User: The target is a cupin type-2 domain-containing protein from Actinomycetes. Its site mixes aromatic rings, acidic side chains and strand backbone, so how does a nanobody cover the greasy parts while satisfying the polar ones?

Target sequence: MAGHDPLTLASTLAPFDFQTLAPFNDSAFCFFYGDKLPASDWELHPDTDELLLILRGKVTVEILTDTDSHRIPLTAGQFVIVPKGHWHRHLDVDHVVELFYTPGTTIESTAEDPRTA

Starting nanobody: QVQLVESGGGSVQAGGSLRLSCVASGDISKIRALGWFRQAPGKEREGVAALNIVIRRTYYADSVKGRFTVSLDNAKNTVYLQMNSLKPEDTALYYCAAGNNIRWFLLGGNFYNYWGQGTQVTVSA

The predicted pose of the binder on its target:
Amino acid sequence: MAGHDPLTLASTLAPFDFQTLAPFNDSAFCFFYGDKLPASDWELHPDTDELLLILRGKVTVEILTDTDSHRIPLTAGQFVIVPKGHWHRHLDVDHVVELFYTPGTTIESTAEDPRTA
Amino acid sequence: QVQLVESGGGSVQAGGSLRLSCVASGDISKIRALGWFRQAPGKEREGVAALNIVIRRTYYADSVKGRFTVSLDNAKNTVYLQMNSLKPEDTALYYCAAGNNIRWFLLGGNFYNYWGQGTQVTVSA
């Protein structure tokens, strides 16, 4: 058993190079460092909720419902749960270190609005 | 250098199944992602399915969700694409790709460093 220090490990990472941090149930906690990104592509996890926890920096997580868009700004110490089946993306990534937990599969889309694809 | 060799393509009627294989060889210790792309005549190449090897996360285009499954056999250095419930619009040349400098957008082909020569899949009505 050991403590984990993703902030120290992040100092050695290339931007957006996802890393496994520790196993957790049938999946793992992972993390990345992101320097600058105005917008990611869209993701959807059909079977699982997703934890996004910000350890450093800032980002806005956009989560779509059937009819609306919710933009949730996050800074260090804050997190959001992305409900399964909801398209989401990262906006305005600014030197973020993010821990994430996302078991299961991921669907991606490059569409401007993935709900109409 | 990394070499990728696809196999398993062929002709099948709509509703059928095929399994594509891609054997990776060479300096594969630095590969972080494996992906399947396809290109139909007159269309741009598009990402179909991918695997981030480091975090073991799979990715699919919405158009193949629930029908295609990507998997990796580490012992054989082989990535597979199981294609079920095939449709005529799945007709394309299918490419295996590998990346050693990955970003989280795995269905975008710009970050893949190594490409196979492709295997043809033809789905008749």

Expert: Burying nonpolar surface generally helps binding, but polar groups that lose their water need new partners. Every structure and outcome here is a model's prediction, untested by experiment. Numbering runs sequentially along each chain, without an antibody scheme.

At the start, the binder's CDR3 loop lies against a largely hydrophobic patch that includes target Phe16, Phe18, Phe32 and Leu37. Its CDR2 and neighboring framework run along target Thr105 to Glu108. Each step substitutes binder residues in the working design, the best one up to that point.

User: What happens with isoleucine in place of Arg57 in CDR2, plus tyrosine in place of Trp104 and lysine in place of Leu107 in CDR3?

Expert: Predicted binding is weaker. Originally, Arg57 forms a salt bridge with target Glu43, Trp104 fills the hydrophobic patch, and Leu107 rests against target Glu108. The variant cannot be placed reliably, and no single substitution can be blamed. The starting sequence remains the working design.

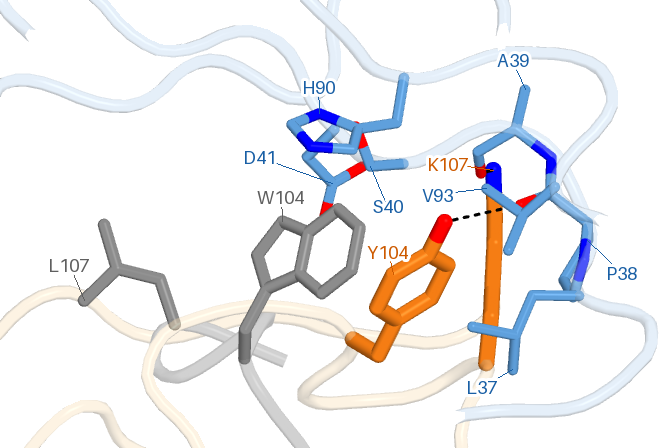
Tyrosine in place of Trp104 and lysine in place of Leu107, with target Leu37, Ser40 and His90; old side chains are gray, new ones orange and target residues blue. In every panel, a dashed line is a polar contact in that particular model; the text counts only contacts that most of the models share.

User: And glutamine in place of Arg103, in CDR3?

Expert: Predicted affinity is essentially unchanged. Either side chain only grazes target Pro15 and Phe16, so the charge seems to matter little in this pose. Arg103 stays.

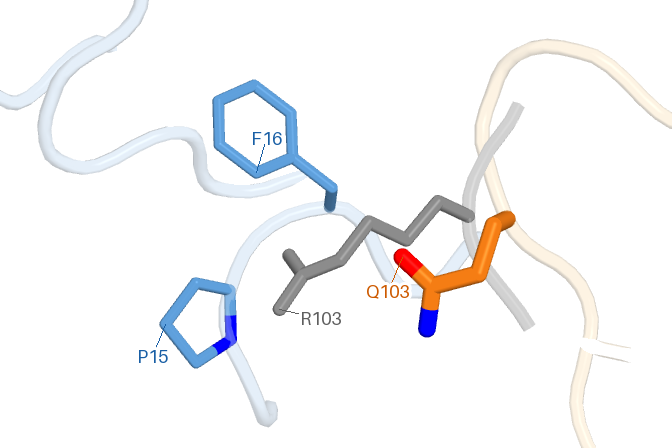
Glutamine in place of Arg103, beside target Pro15 and Phe16.

User: What about arginine in place of Leu106, further along that loop?

Expert: That is a poorer predicted binder. Leu106 hydrogen-bonds to target Glu108 through its backbone, while the variant has no dependable modelled position. Acidic neighbors are evidently not enough to favor arginine, and the working design keeps leucine.

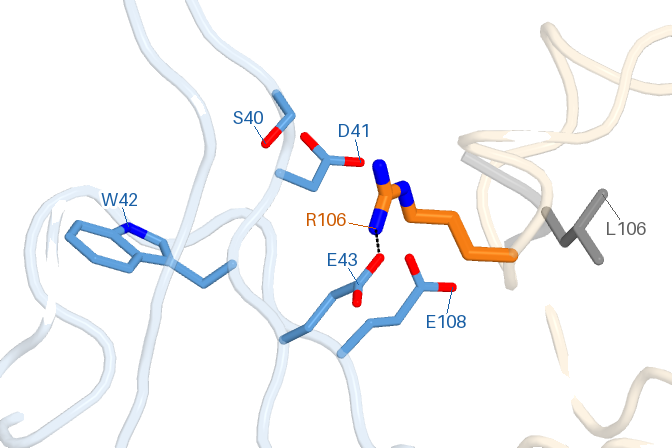
Arginine in place of Leu106, with target Asp41, Glu43 and Glu108.

User: How does lysine in place of Tyr59, in CDR2, fare?

Expert: Predicted affinity falls, so it is dropped. The tyrosine lies against target Thr106 and Glu108. Lysine could in principle pair with that glutamate, but the predicted complex is too uncertain to show what it does.

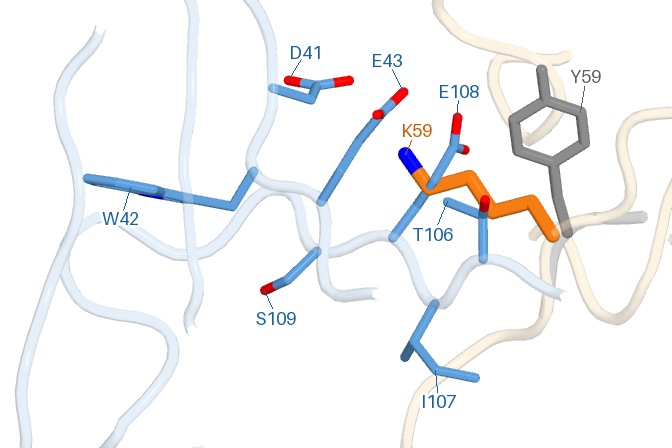
Lysine in place of Tyr59, laid onto the earlier design's pose, near target Thr106 and Glu108.

User: What does tryptophan in place of Phe105, in CDR3, do?

Expert: It leaves predicted binding about level. Phenylalanine touches target Leu37, Ser40 and Asp41, whereas tryptophan keeps only Asp41. The larger ring offers no apparent advantage and is not retained.

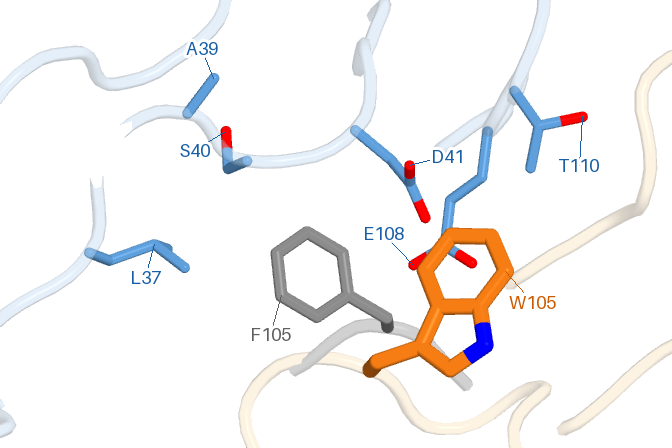
Tryptophan in place of Phe105, with target Leu37, Ser40 and Asp41.

User: And serine in place of Tyr59?

Expert: Predicted binding is stronger. Serine gives up the ring's contact with target Thr106 but stays against Glu108 and now hydrogen-bonds to it. A short side chain probably puts its hydroxyl where the carboxylate can use it, a fit the longer tyrosine and lysine may lack. Ser59 joins the working design.

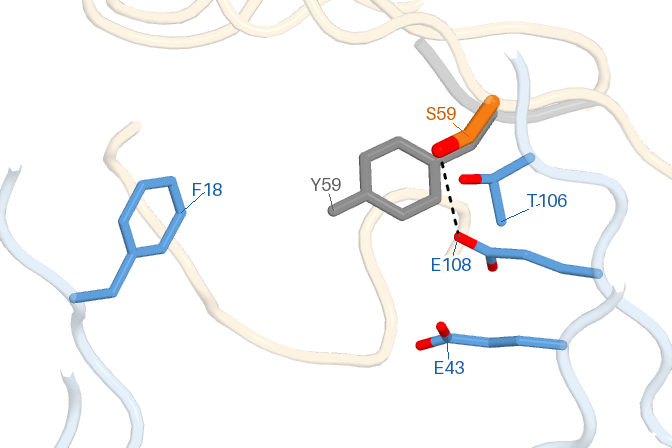
Serine in place of Tyr59, beside target Thr106 and Glu108.

User: What comes of threonine in place of Ile102, in CDR3?

Expert: Predicted affinity holds steady. Both residues merely skim target Phe16, Asp17 and Phe18. Binder Asn101 gains a hydrogen bond to the backbone of target Phe18, without evident benefit, and Ile102 remains.

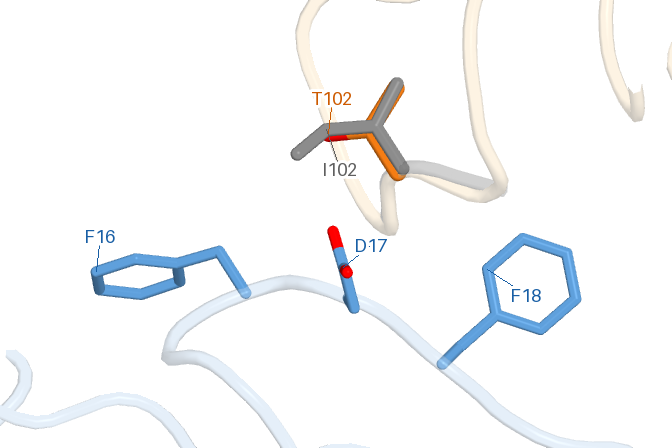
Threonine in place of Ile102, near target Phe16, Asp17 and Phe18.

User: And methionine in place of Ile102?

Expert: This is neither a better nor a poorer predicted binder. Methionine brushes the same residues, and the same Asn101 bond appears. Position 102 seems tolerant in this pose, probably because it is so lightly engaged. The working design is unchanged.

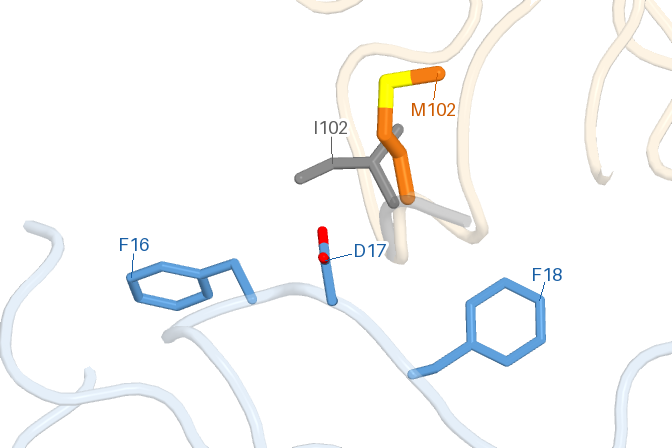
Methionine in place of Ile102, alongside target Phe16, Asp17 and Phe18.

User: What about tyrosine in place of Ile55, in CDR2?

Expert: Predicted affinity falls sharply. Isoleucine nestles against target Phe18 and Cys30, and with tyrosine no credible arrangement of the complex emerges. The spot may be too tight for a ring with a polar tip. Ile55 stays.

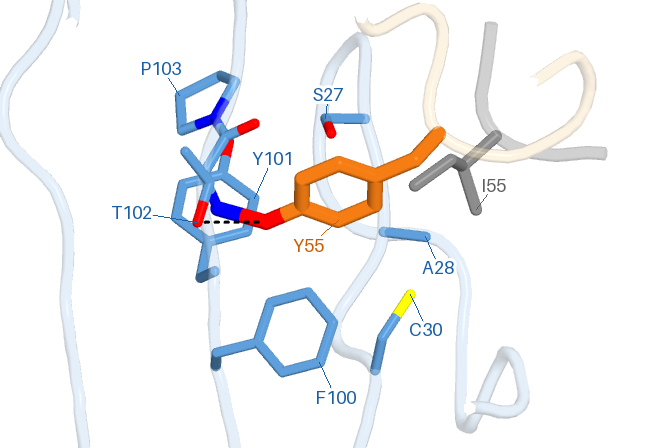
Tyrosine in place of Ile55, with target Ala28, Cys30 and Phe100.

User: How about valine in place of Trp104?

Expert: That is a far poorer predicted binder. In the working design, tryptophan spans target Phe16, Phe32, Leu37, Ser40, His90 and Val93 and hydrogen-bonds to Glu43. The variant's placement is unreliable, but valine is presumably too small to cover that surface, and its side chain cannot hydrogen-bond. Tryptophan is kept.

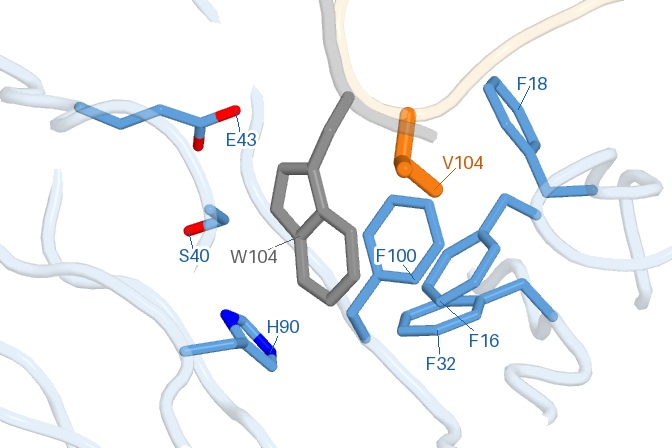
Valine in place of Trp104, among target Phe16, Phe32, Glu43 and His90.

User: What follows from tyrosine in place of Asn101, in CDR3?

Expert: Predicted binding hardly moves. The contact shifts from target Phe18 to Asp17. Binder Arg32 gains a hydrogen bond to the backbone of target Phe18, while binder Tyr60 loses its backbone pairing with target Thr106. Gains and losses may cancel, and Asn101 stays.

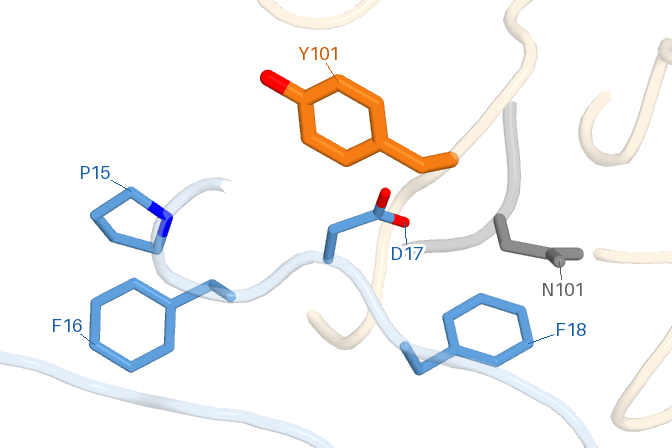
Tyrosine in place of Asn101, near target Asp17 and Phe18.

User: And threonine in place of Leu106?

Expert: Predicted affinity rises. In the working design, leucine makes only glancing contact with target Glu108, whereas threonine hydrogen-bonds to it. The Asn101 bond to target Phe18 also appears, but it brought no benefit earlier. A compact hydroxyl donor therefore seems to suit this spot better than leucine or the long arginine. The threonine is carried forward.

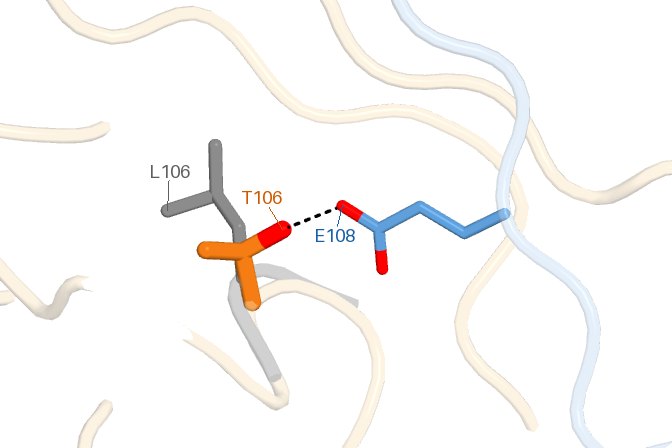
Threonine in place of Leu106, beside target Glu108.

User: What does tyrosine in place of Trp104 do by itself?

Expert: Predicted binding is much weaker. Tyrosine still meets target Phe32, Leu37, Ser40 and His90 but loses Phe16 and Val93. Binder Asn101 and Arg103 also lose hydrogen bonds to the target's backbone. Together with valine, this suggests that the patch needs tryptophan's broad double ring, so Trp104 remains.

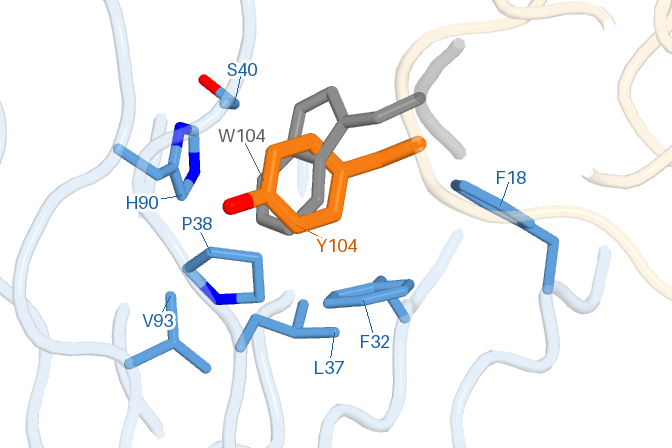
Tyrosine in place of Trp104, with target Phe32, Leu37, His90 and Val93.

User: What about lysine in place of Arg57, tyrosine in place of Arg103 and glycine in place of Phe105, together?

Expert: The result is a far better predicted binder, with a shifted pose. Lys57 keeps the salt bridge to target Glu43 but loses arginine's hydrogen bond to target Thr106. Arg103, by now modelled against target Phe32 and Phe100 and paired with Glu43 and Glu50, gives way to a ring that lies against target Phe32, Leu37, Pro38 and Ser40 and hydrogen-bonds to the Pro38 backbone.

Gly105 gives up phenylalanine's contacts with target Leu37, Ser40 and Asp41, and its backbone bonds to Glu43. Elsewhere, binder Arg32 gains a salt bridge with target Asp17. Removing one ring may make room for the other, though no substitution can be credited alone. All three enter the working design.

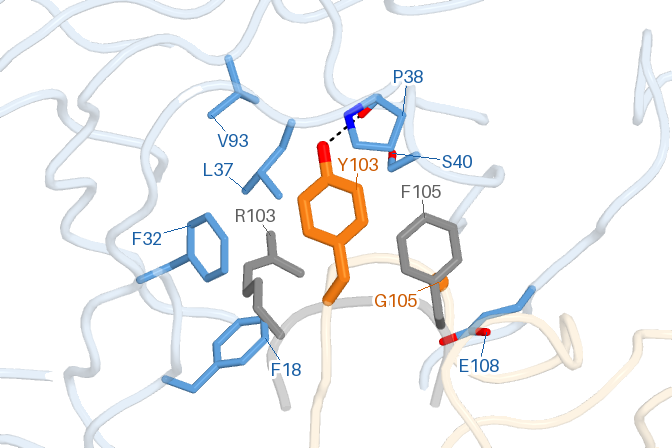
Tyrosine in place of Arg103 and glycine in place of Phe105, with target Phe32, Leu37, Pro38 and Ser40.

User: In this pose, how does tyrosine in place of Ile55 fare?

Expert: Predicted affinity again falls steeply. Isoleucine now touches target Phe100 as well as Phe18 and Cys30, and the tyrosine variant cannot be positioned with any certainty. Both poses appear to favor a compact nonpolar residue here, so isoleucine stays.

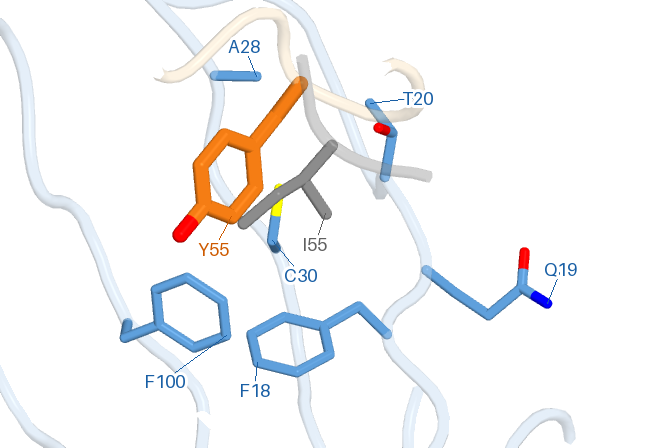
Tyrosine in place of Ile55, among target Phe18, Cys30 and Phe100.

User: And arginine in place of Gly108, in CDR3?

Expert: Predicted binding is weaker. Glycine scarcely reaches target Asp41 and Thr110, while arginine forms a salt bridge with the first and leans on the second. Binder Trp104 gains contacts too, but binder Asn101 leaves target Phe16 and binder Tyr103 leaves target Phe32. The loop may be rearranging at a cost, though the contacts do not settle it. Gly108 is kept.

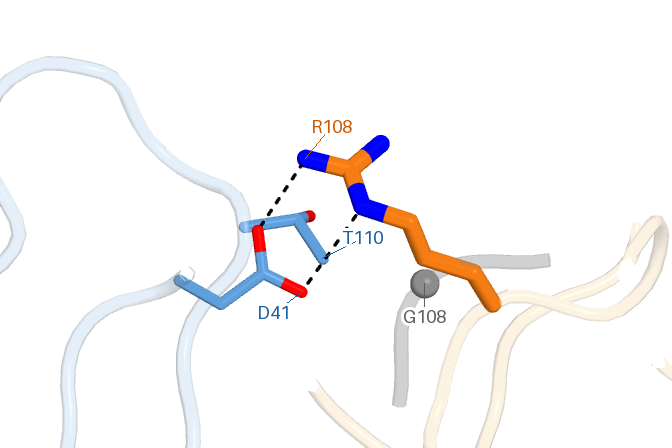
Arginine in place of Gly108, beside target Asp41 and Thr110.

User: What about tyrosine in place of Ser59, proline in place of Asn101 and arginine in place of Gly108?

Expert: The combination is a poorer predicted binder. Tyr59 loses serine's hydrogen bond to target Glu108, and Pro101 trades contact with target Phe16 for a faint touch on Phe18. Arg108 again pairs with target Asp41, but binder Lys57 loses its salt bridge to target Glu43. This agrees with the earlier steps at positions 59 and 108, without isolating a cause. None is adopted.

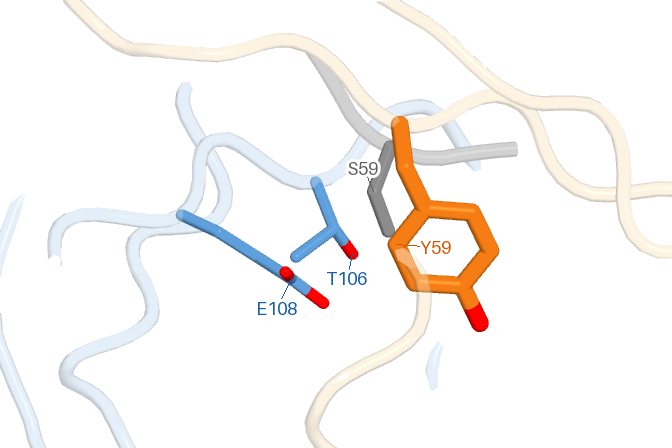
Tyrosine in place of Ser59, with target Thr106 and Glu108.

User: And lysine in place of Arg32 in CDR1, glycine in place of Val54 in CDR2, and proline in place of Asn101?

Expert: Predicted affinity is about the same. Lys32 preserves the salt bridge to target Asp17. Gly54 loses valine's contact with target Phe18 but keeps the backbone hydrogen bond to Thr20. Pro101 only grazes target Phe16 and Phe18, while binder Ile102 moves against target Phe16. The set appears tolerated, but the working design stays as it is.

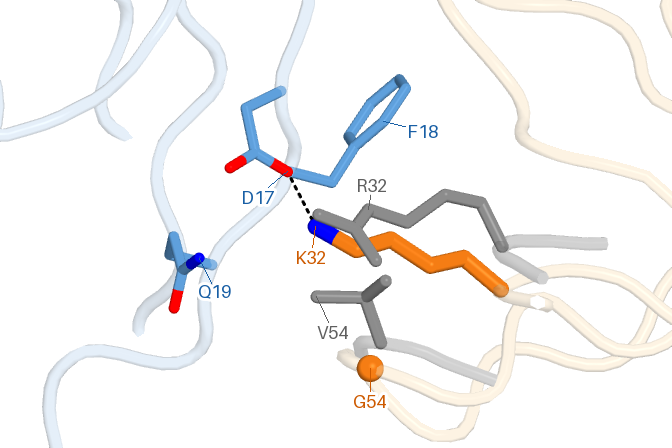
Glycine in place of Val54 and lysine in place of Arg32, near target Asp17, Phe18 and Gln19.

User: Which design comes out best overall?

Expert: The one carrying Lys57, Ser59, Tyr103, Gly105 and Thr106. Its predicted binding is far stronger than that of the start, and its interface is modelled with confidence.

Final nanobody: QVQLVESGGGSVQAGGSLRLSCVASGDISKIRALGWFRQAPGKEREGVAALNIVIRKTSYADSVKGRFTVSLDNAKNTVYLQMNSLKPEDTALYYCAAGNNIYWGTLGGNFYNYWGQGTQVTVSA

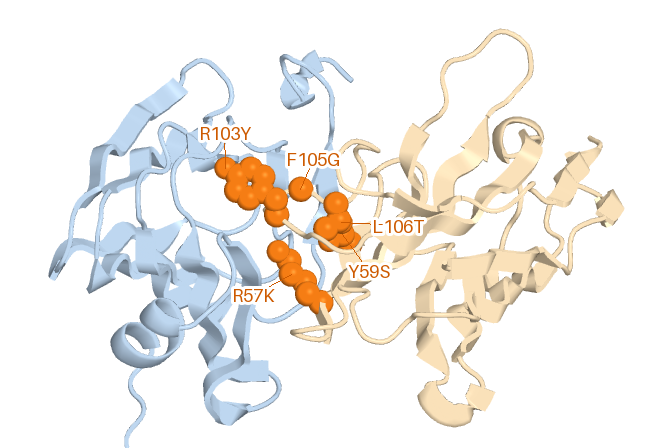
The whole final complex, with the target pale blue, the binder pale orange and side chains that differ from the start as orange spheres.

User: So what does this target want from a binder?

Expert: The predictions favor a well-filled hydrophobic center. Binder position 104 calls for tryptophan, which finally sits against target Phe18, Phe32, His90 and Phe100 and hydrogen-bonds to His90 and Glu98. Position 55 suits the compact isoleucine. Tyr103, covering target Phe32 and Leu37, is favored as part of a set with Gly105 and Lys57.

Around that center, they favor small hydroxyl side chains at binder positions 59 and 106, both bonding to target Glu108. The best design also holds positive residues at 57 and 32, facing target Glu43 and Asp17, and pairs the backbone of binder Tyr60 with target Thr106 and Glu108.

They argue against shrinking Trp104, putting tyrosine at 55, or adding long positive side chains at 59, 106 or 108 simply because acidic target residues lie nearby.